Biochemist: Which surface of the bacterial toxin Doc (death on curing) does this antibody Fv cover? The target sequence is MPSIELHPDIYHEVSEAYRWYESKTTGLGEDFLNELESAFALIVELPDTWPVLSNSFRRYLLKRFPYGIIYKINKDQIFIVAVMHLSREPYYWRNRA
The starting binder is VH: QVQLLESGGGLVQPGGSLRLSCAASGFVLQNYSMSWVRQAPGKGLEWVSGIDWLIDKSYYADSVKGRFTISRDNSKNTLYLQMNSLRAEDTAVYYCARPKSIVRSSSPLAYWGQGTLVTVSS VL: QSVLTQPPSASGTPGQRVTISCSGSSSNSGSSSVSWYQQLPGTAPKLLIYKNNERPSGVPDRFSGSKSGTSASLAISGLQSEDEADYYCSAYDRSRHSYVFGGGTKLTVL

Structural biologist: A mostly helical face with a hydrophobic patch, including I4, L6, Y11, V14, L33 and F40, beside the acidic E30 and E37. Structures and binding changes here are predictions, not measurements. Numbering is sequential along each chain; binder residues carry VH or VL, and the rest are Doc's.

Biochemist: Suppose the first candidate carries VH V28N/R104G/S106D. What happens to predicted binding?

Structural biologist: It probably weakens. No binding arrangement is predicted reliably. Glycine removes the CDR-H3 arginine that paired with E30 and E37, a plausible cause; the other positions had no lasting contacts.

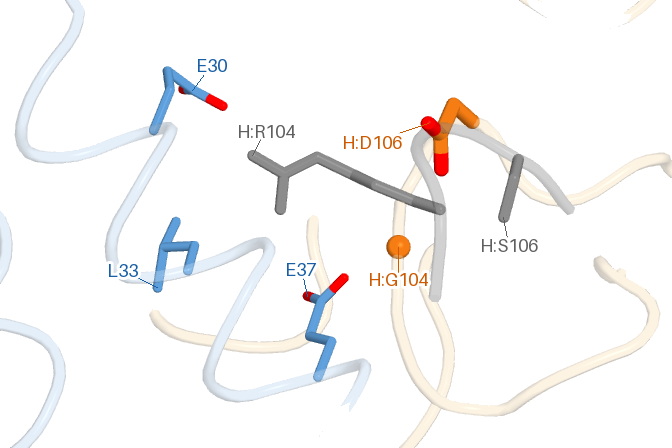
VH R104G/S106D overlaid on the earlier pose near E30, L33 and E37, with old side chains gray, new ones orange and target residues blue. Throughout, dashed lines are the polar contacts of just the one model drawn; the text goes by what most predictions agree on, which may be fewer bonds.

Biochemist: Does VH D52E/S105Y make a better or worse predicted binder?

Structural biologist: Worse, by prediction. VH 52 in CDR-H2 stays acidic, now facing E30 instead of E37, so repulsion presumably persists. The tyrosine only grazes E37, and VH W53 loses its hydrogen bond there.

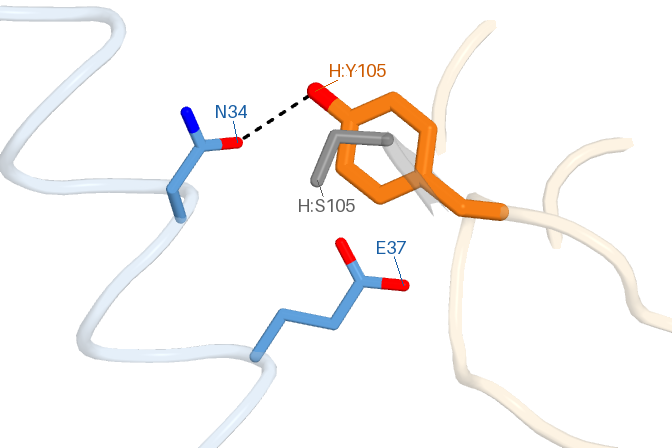
VH S105Y beside N34 and E37.

Biochemist: Is modelled binding preserved, improved or reduced with VH D52R plus VL R94P?

Structural biologist: Predicted to improve, so this becomes the working design. Arginine replaces an unfavorable charge with salt bridges to E30 and E37, also contacting L33 and hydrogen-bonding to N34. That probably outweighs the CDR-L3 salt bridge to D31 lost with proline.

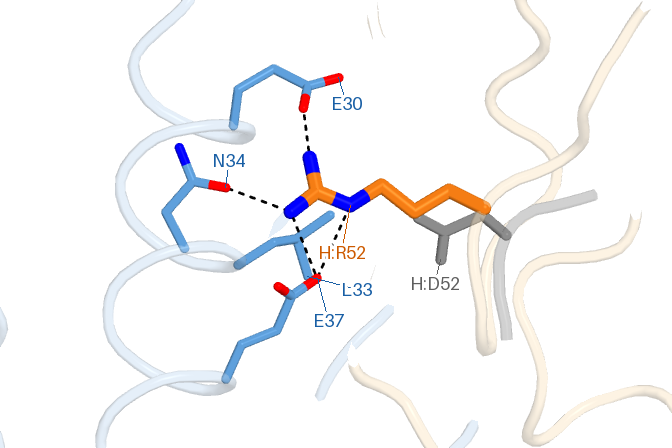
VH D52R among E30, L33, N34 and E37.

Biochemist: Evaluate VH N31V/R52K/R104K against that working design.

Structural biologist: Much worse in the model, with no dependable placement. Lysine keeps the charge but may not reproduce VH R52's spread of hydrogen bonds. The other two replaced residues made only light contacts.

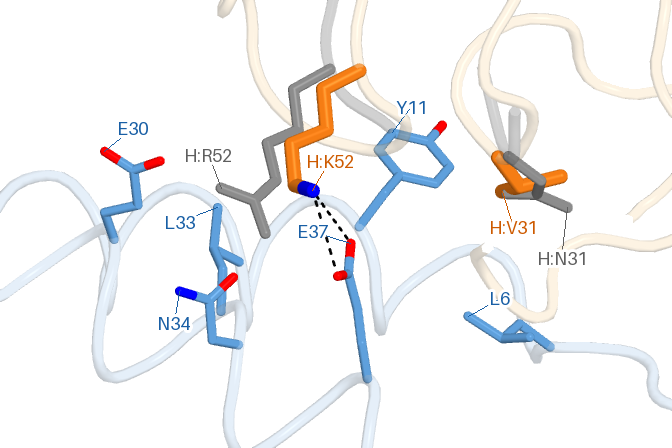
VH R52K/N31V with L6, Y11, E30 and E37.

Biochemist: Your verdict on VH R52D/I55R/Y59N: help or hindrance?

Structural biologist: A large predicted hindrance. VH R55 takes over both salt bridges, but the isoleucine's contacts with S15 and Y18 disappear, as does VH Y59's hydrogen bond to E30. Relocating the charge apparently cannot compensate.

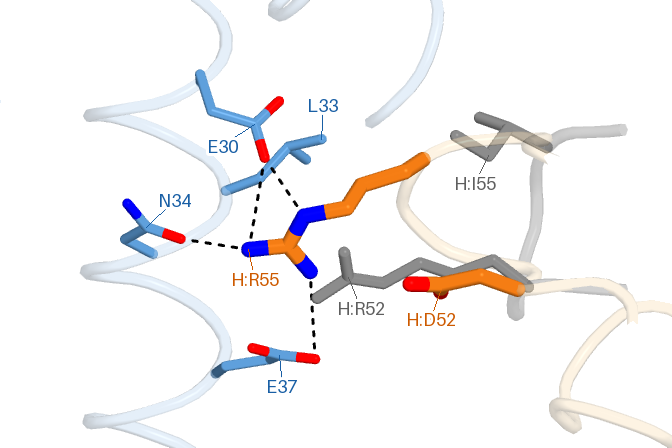
VH I55R/R52D near E30 and E37, with the old binder overlaid on the new pose.

Biochemist: Is VH R52Q/L54A predicted to bind more weakly or more strongly?

Structural biologist: More weakly, in the model. Neutral glutamine forms no salt bridges, and alanine keeps Y11 and V14 but no longer reaches L6.

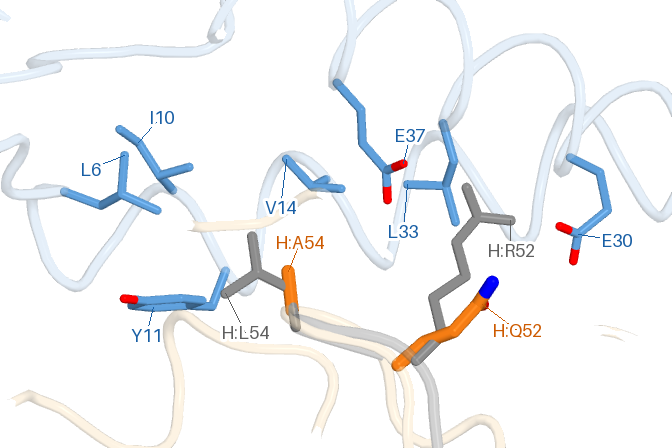
VH L54A/R52Q with L6, Y11, V14, E30 and E37.

Biochemist: What if we introduce VH L54W/V103G/R104I?

Structural biologist: Binding is expected to weaken. Tryptophan adds I10 and isoleucine reaches F40 and A41, but glycine gives up valine's packing against F40. Neighboring VH W53 and VH I55 also lose contacts, perhaps through crowding.

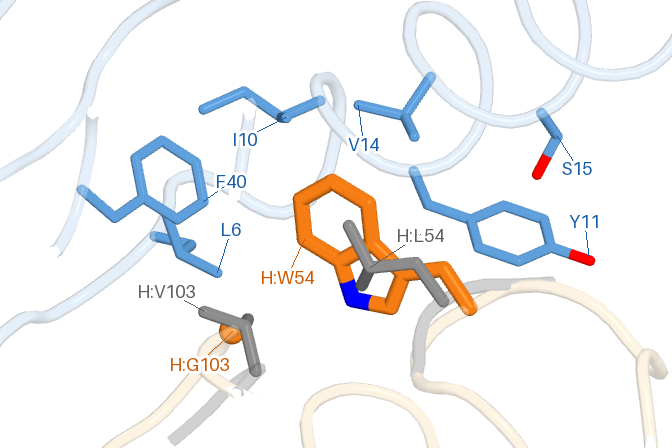
VH L54W/V103G around L6, I10, Y11, V14 and F40.

Biochemist: Is VH L54G/I102L/S105N better or worse?

Structural biologist: Worse, as modelled. VH L102 adds L6, but glycine nearly abandons the hydrophobic patch, and asparagine loses serine's hydrogen bonds to E37.

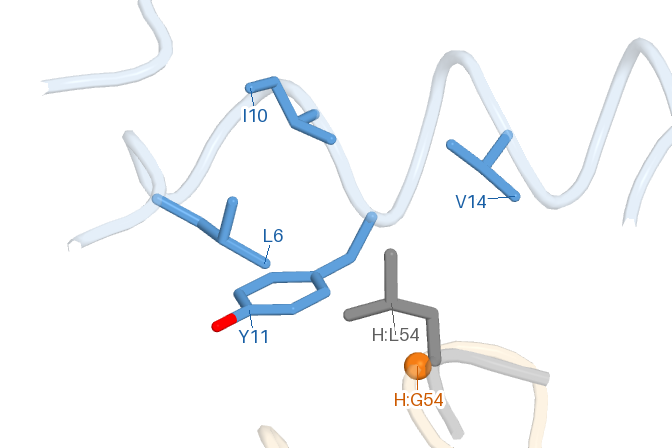
VH L54G beside L6, I10, Y11 and V14.

Biochemist: How does binding respond to VH L54I/S105T plus VL H97Y?

Structural biologist: It is predicted to improve, and all three mutations enter the working design. Isoleucine holds Y11 and V14, threonine retains a hydroxyl and the E37 hydrogen bonds, and tyrosine adds hydrogen bonds to E30 and N34. Their shares cannot be separated.

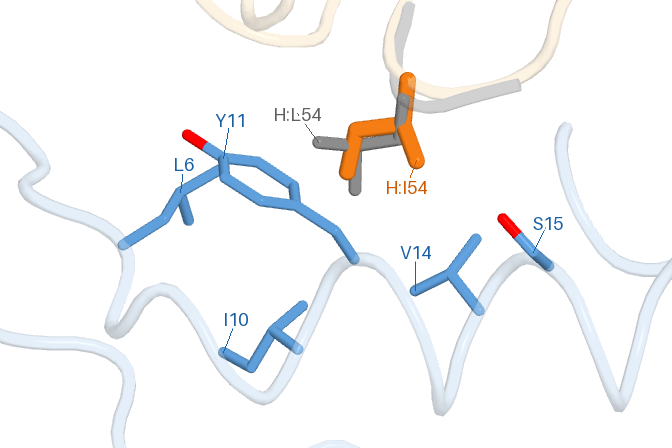
VH L54I beside L6, Y11 and V14.

Biochemist: Evaluate VH N31F/I54L/V103Y.

Structural biologist: A much worse predicted binder. In CDR-H1, phenylalanine trades a hydrogen bond to Y11 for contact with L6. Leucine keeps isoleucine's partners and VH Y103 adds I4 and E37, yet VL Y97 loses its E30 hydrogen bond. The added bulk may disturb the polar fit.

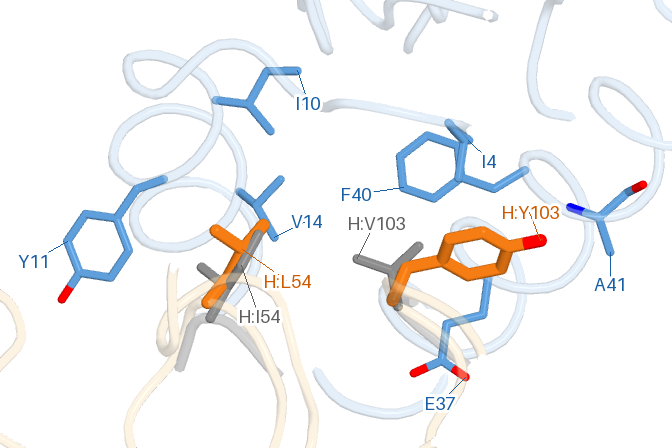
VH I54L/V103Y with I4, Y11, V14, E37 and F40.

Biochemist: Does VH S107L plus VL N28K help or hinder?

Structural biologist: It hinders greatly, by prediction. Neither position, in CDR-H3 and CDR-L1 respectively, holds Doc before or after. VH W53 loses L33, but the contacts hardly explain so large a drop.

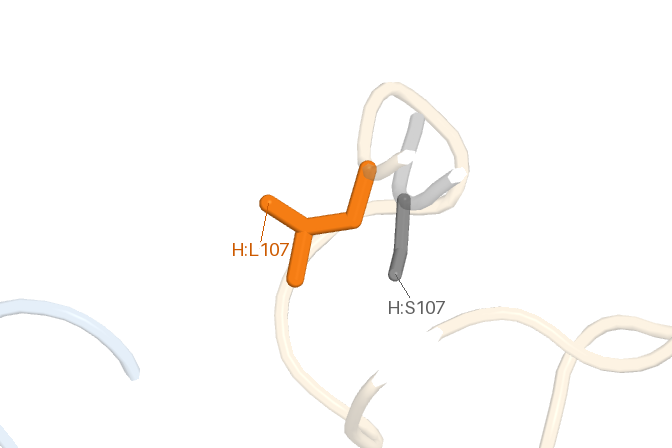
VH S107L, with no target residue close enough to draw.

Biochemist: Is VH L29F/K57L plus VL Y97H expected to bind more weakly or more strongly?

Structural biologist: More strongly, as computed; this becomes the working design. Leucine settles against Y18, which lysine only brushed, while VH F29 makes no lasting contact and the restored histidine gives up tyrosine's hydrogen bonds. The binder repositions, bringing VH V28 against M1 and S3, and VH N31 to I4's backbone. Broader packing may explain the gain.

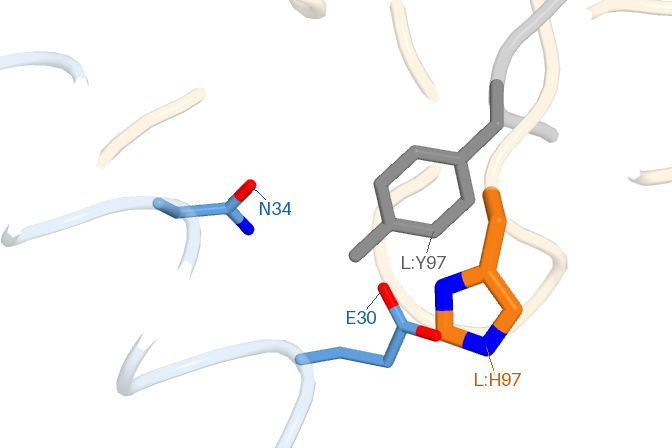
VL Y97H beside E30 and N34.

Biochemist: Suppose we add VH V28Y/I54V/I55L.

Structural biologist: Predicted binding weakens. Tyrosine leaves M1 and S3, the shorter valine loses L6, L36 and F40, and leucine slides from Y11, V14 and L33 toward R19. Shape seems to matter alongside hydrophobicity.

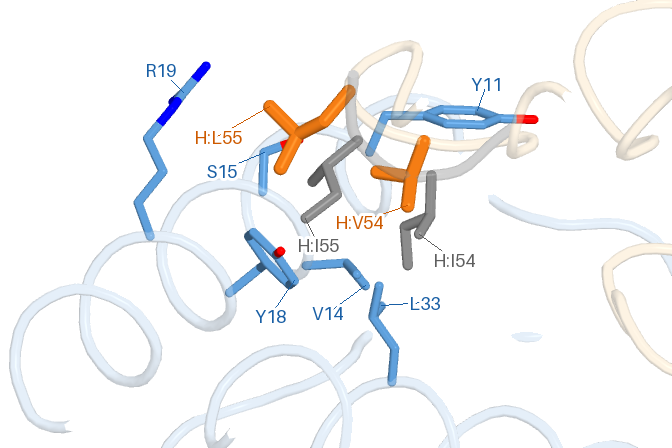
VH I54V/I55L near V14, S15, Y18 and L33, with the old binder overlaid on the new pose.

Biochemist: Is VH V28K/Y59D an upgrade or a downgrade?

Structural biologist: A predicted downgrade. Lysine gains a salt bridge to E5, but aspartate drops tyrosine's hold on E30, and VH R52 loses L33, N34 and E37. The new acid may disrupt that network.

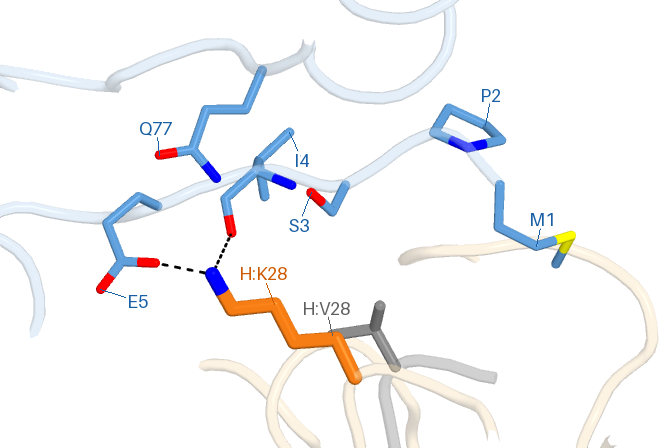
VH V28K near M1, S3 and E5.

Biochemist: Is computed binding preserved, improved or reduced after VH N31D/Y59H/V103S?

Structural biologist: Sharply reduced, in the prediction. Histidine still hydrogen-bonds to E30, but aspartate swaps I4's backbone for Y11, and serine loses I4 and A41. The hold on Doc's N-terminus appears to slip.

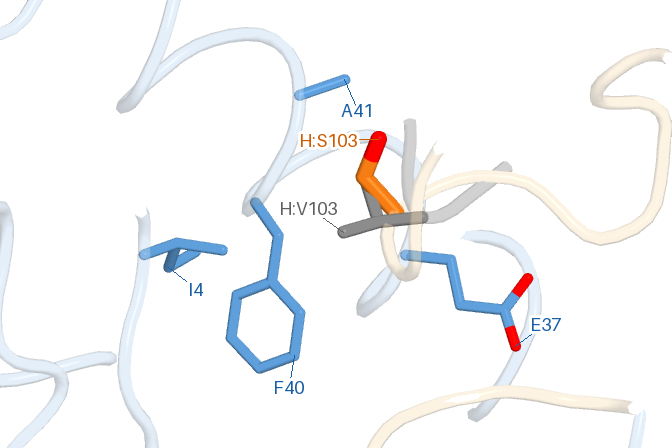
VH V103S with I4, E37, F40 and A41.

Biochemist: Evaluate VH R52D/W53Y/I55E.

Structural biologist: Far worse, as computed, with no trustworthy arrangement. Acids replace the salt-bridging arginine and a tightly packed isoleucine, likely mismatching both surfaces, while tyrosine shrinks the ring that met I4, L6 and F40.

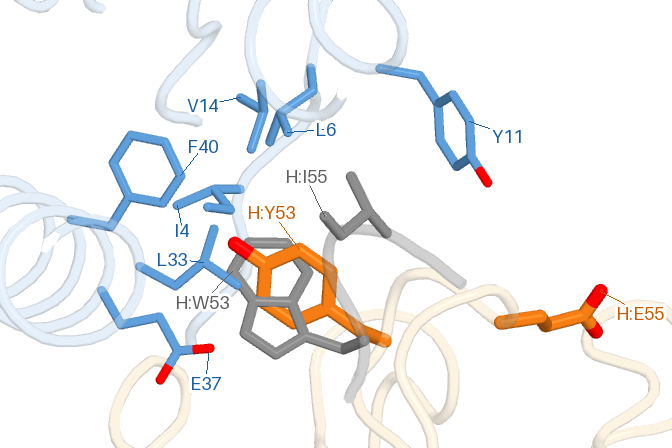
VH W53Y/I55E overlaid on the earlier pose near L6, Y11, V14, L33 and F40.

Biochemist: And your verdict on VH R52T/W53Y/I102F?

Structural biologist: A major predicted hindrance. Phenylalanine moves from isoleucine's P2 and S3 to tryptophan's former partners, I4, L6 and F40, while tyrosine meets E37. Threonine replaces none of arginine's interactions, probably a costly loss.

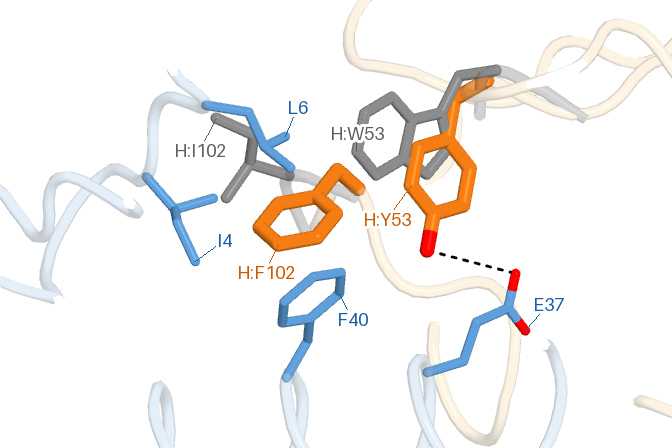
VH I102F/W53Y near I4, L6, E37 and F40, with the old binder overlaid on the new pose.

Biochemist: Which design comes out best?

Structural biologist: The one carrying VH L29F/D52R/L54I/K57L/S105T and VL R94P, predicted to bind far better than the start, with a confidently modelled interface: VH: QVQLLESGGGLVQPGGSLRLSCAASGFVFQNYSMSWVRQAPGKGLEWVSGIRWIIDLSYYADSVKGRFTISRDNSKNTLYLQMNSLRAEDTAVYYCARPKSIVRTSSPLAYWGQGTLVTVSS VL: QSVLTQPPSASGTPGQRVTISCSGSSSNSGSSSVSWYQQLPGTAPKLLIYKNNERPSGVPDRFSGSKSGTSASLAISGLQSEDEADYYCSAYDPSRHSYVFGGGTKLTVL

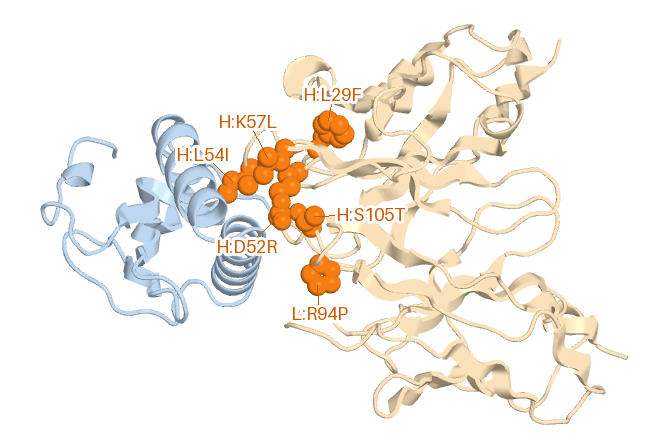
The final complex, target pale blue and binder pale orange, with side chains differing from the start as orange spheres.

Biochemist: What does this target want from a binder?

Structural biologist: At the acidic patch, the predictions favor arginine at VH 52 bridging E30 and E37, supported by VH Y59 at E30 and a small hydroxyl side chain at VH 105 for E37. Across the hydrophobic patch, they favor VH W53 against I4, L6 and F40, isoleucines at VH 54 and 55 around V14, and VH L57 against Y18. VH V28, N31, I102 and V103 hold the N-terminal stretch.

Mutations always came in groups, so individual preferences remain inferences. The predictions argue against replacing VH R52, even with lysine, adding acids to CDR-H2, or markedly shrinking or enlarging VH 54 and 103.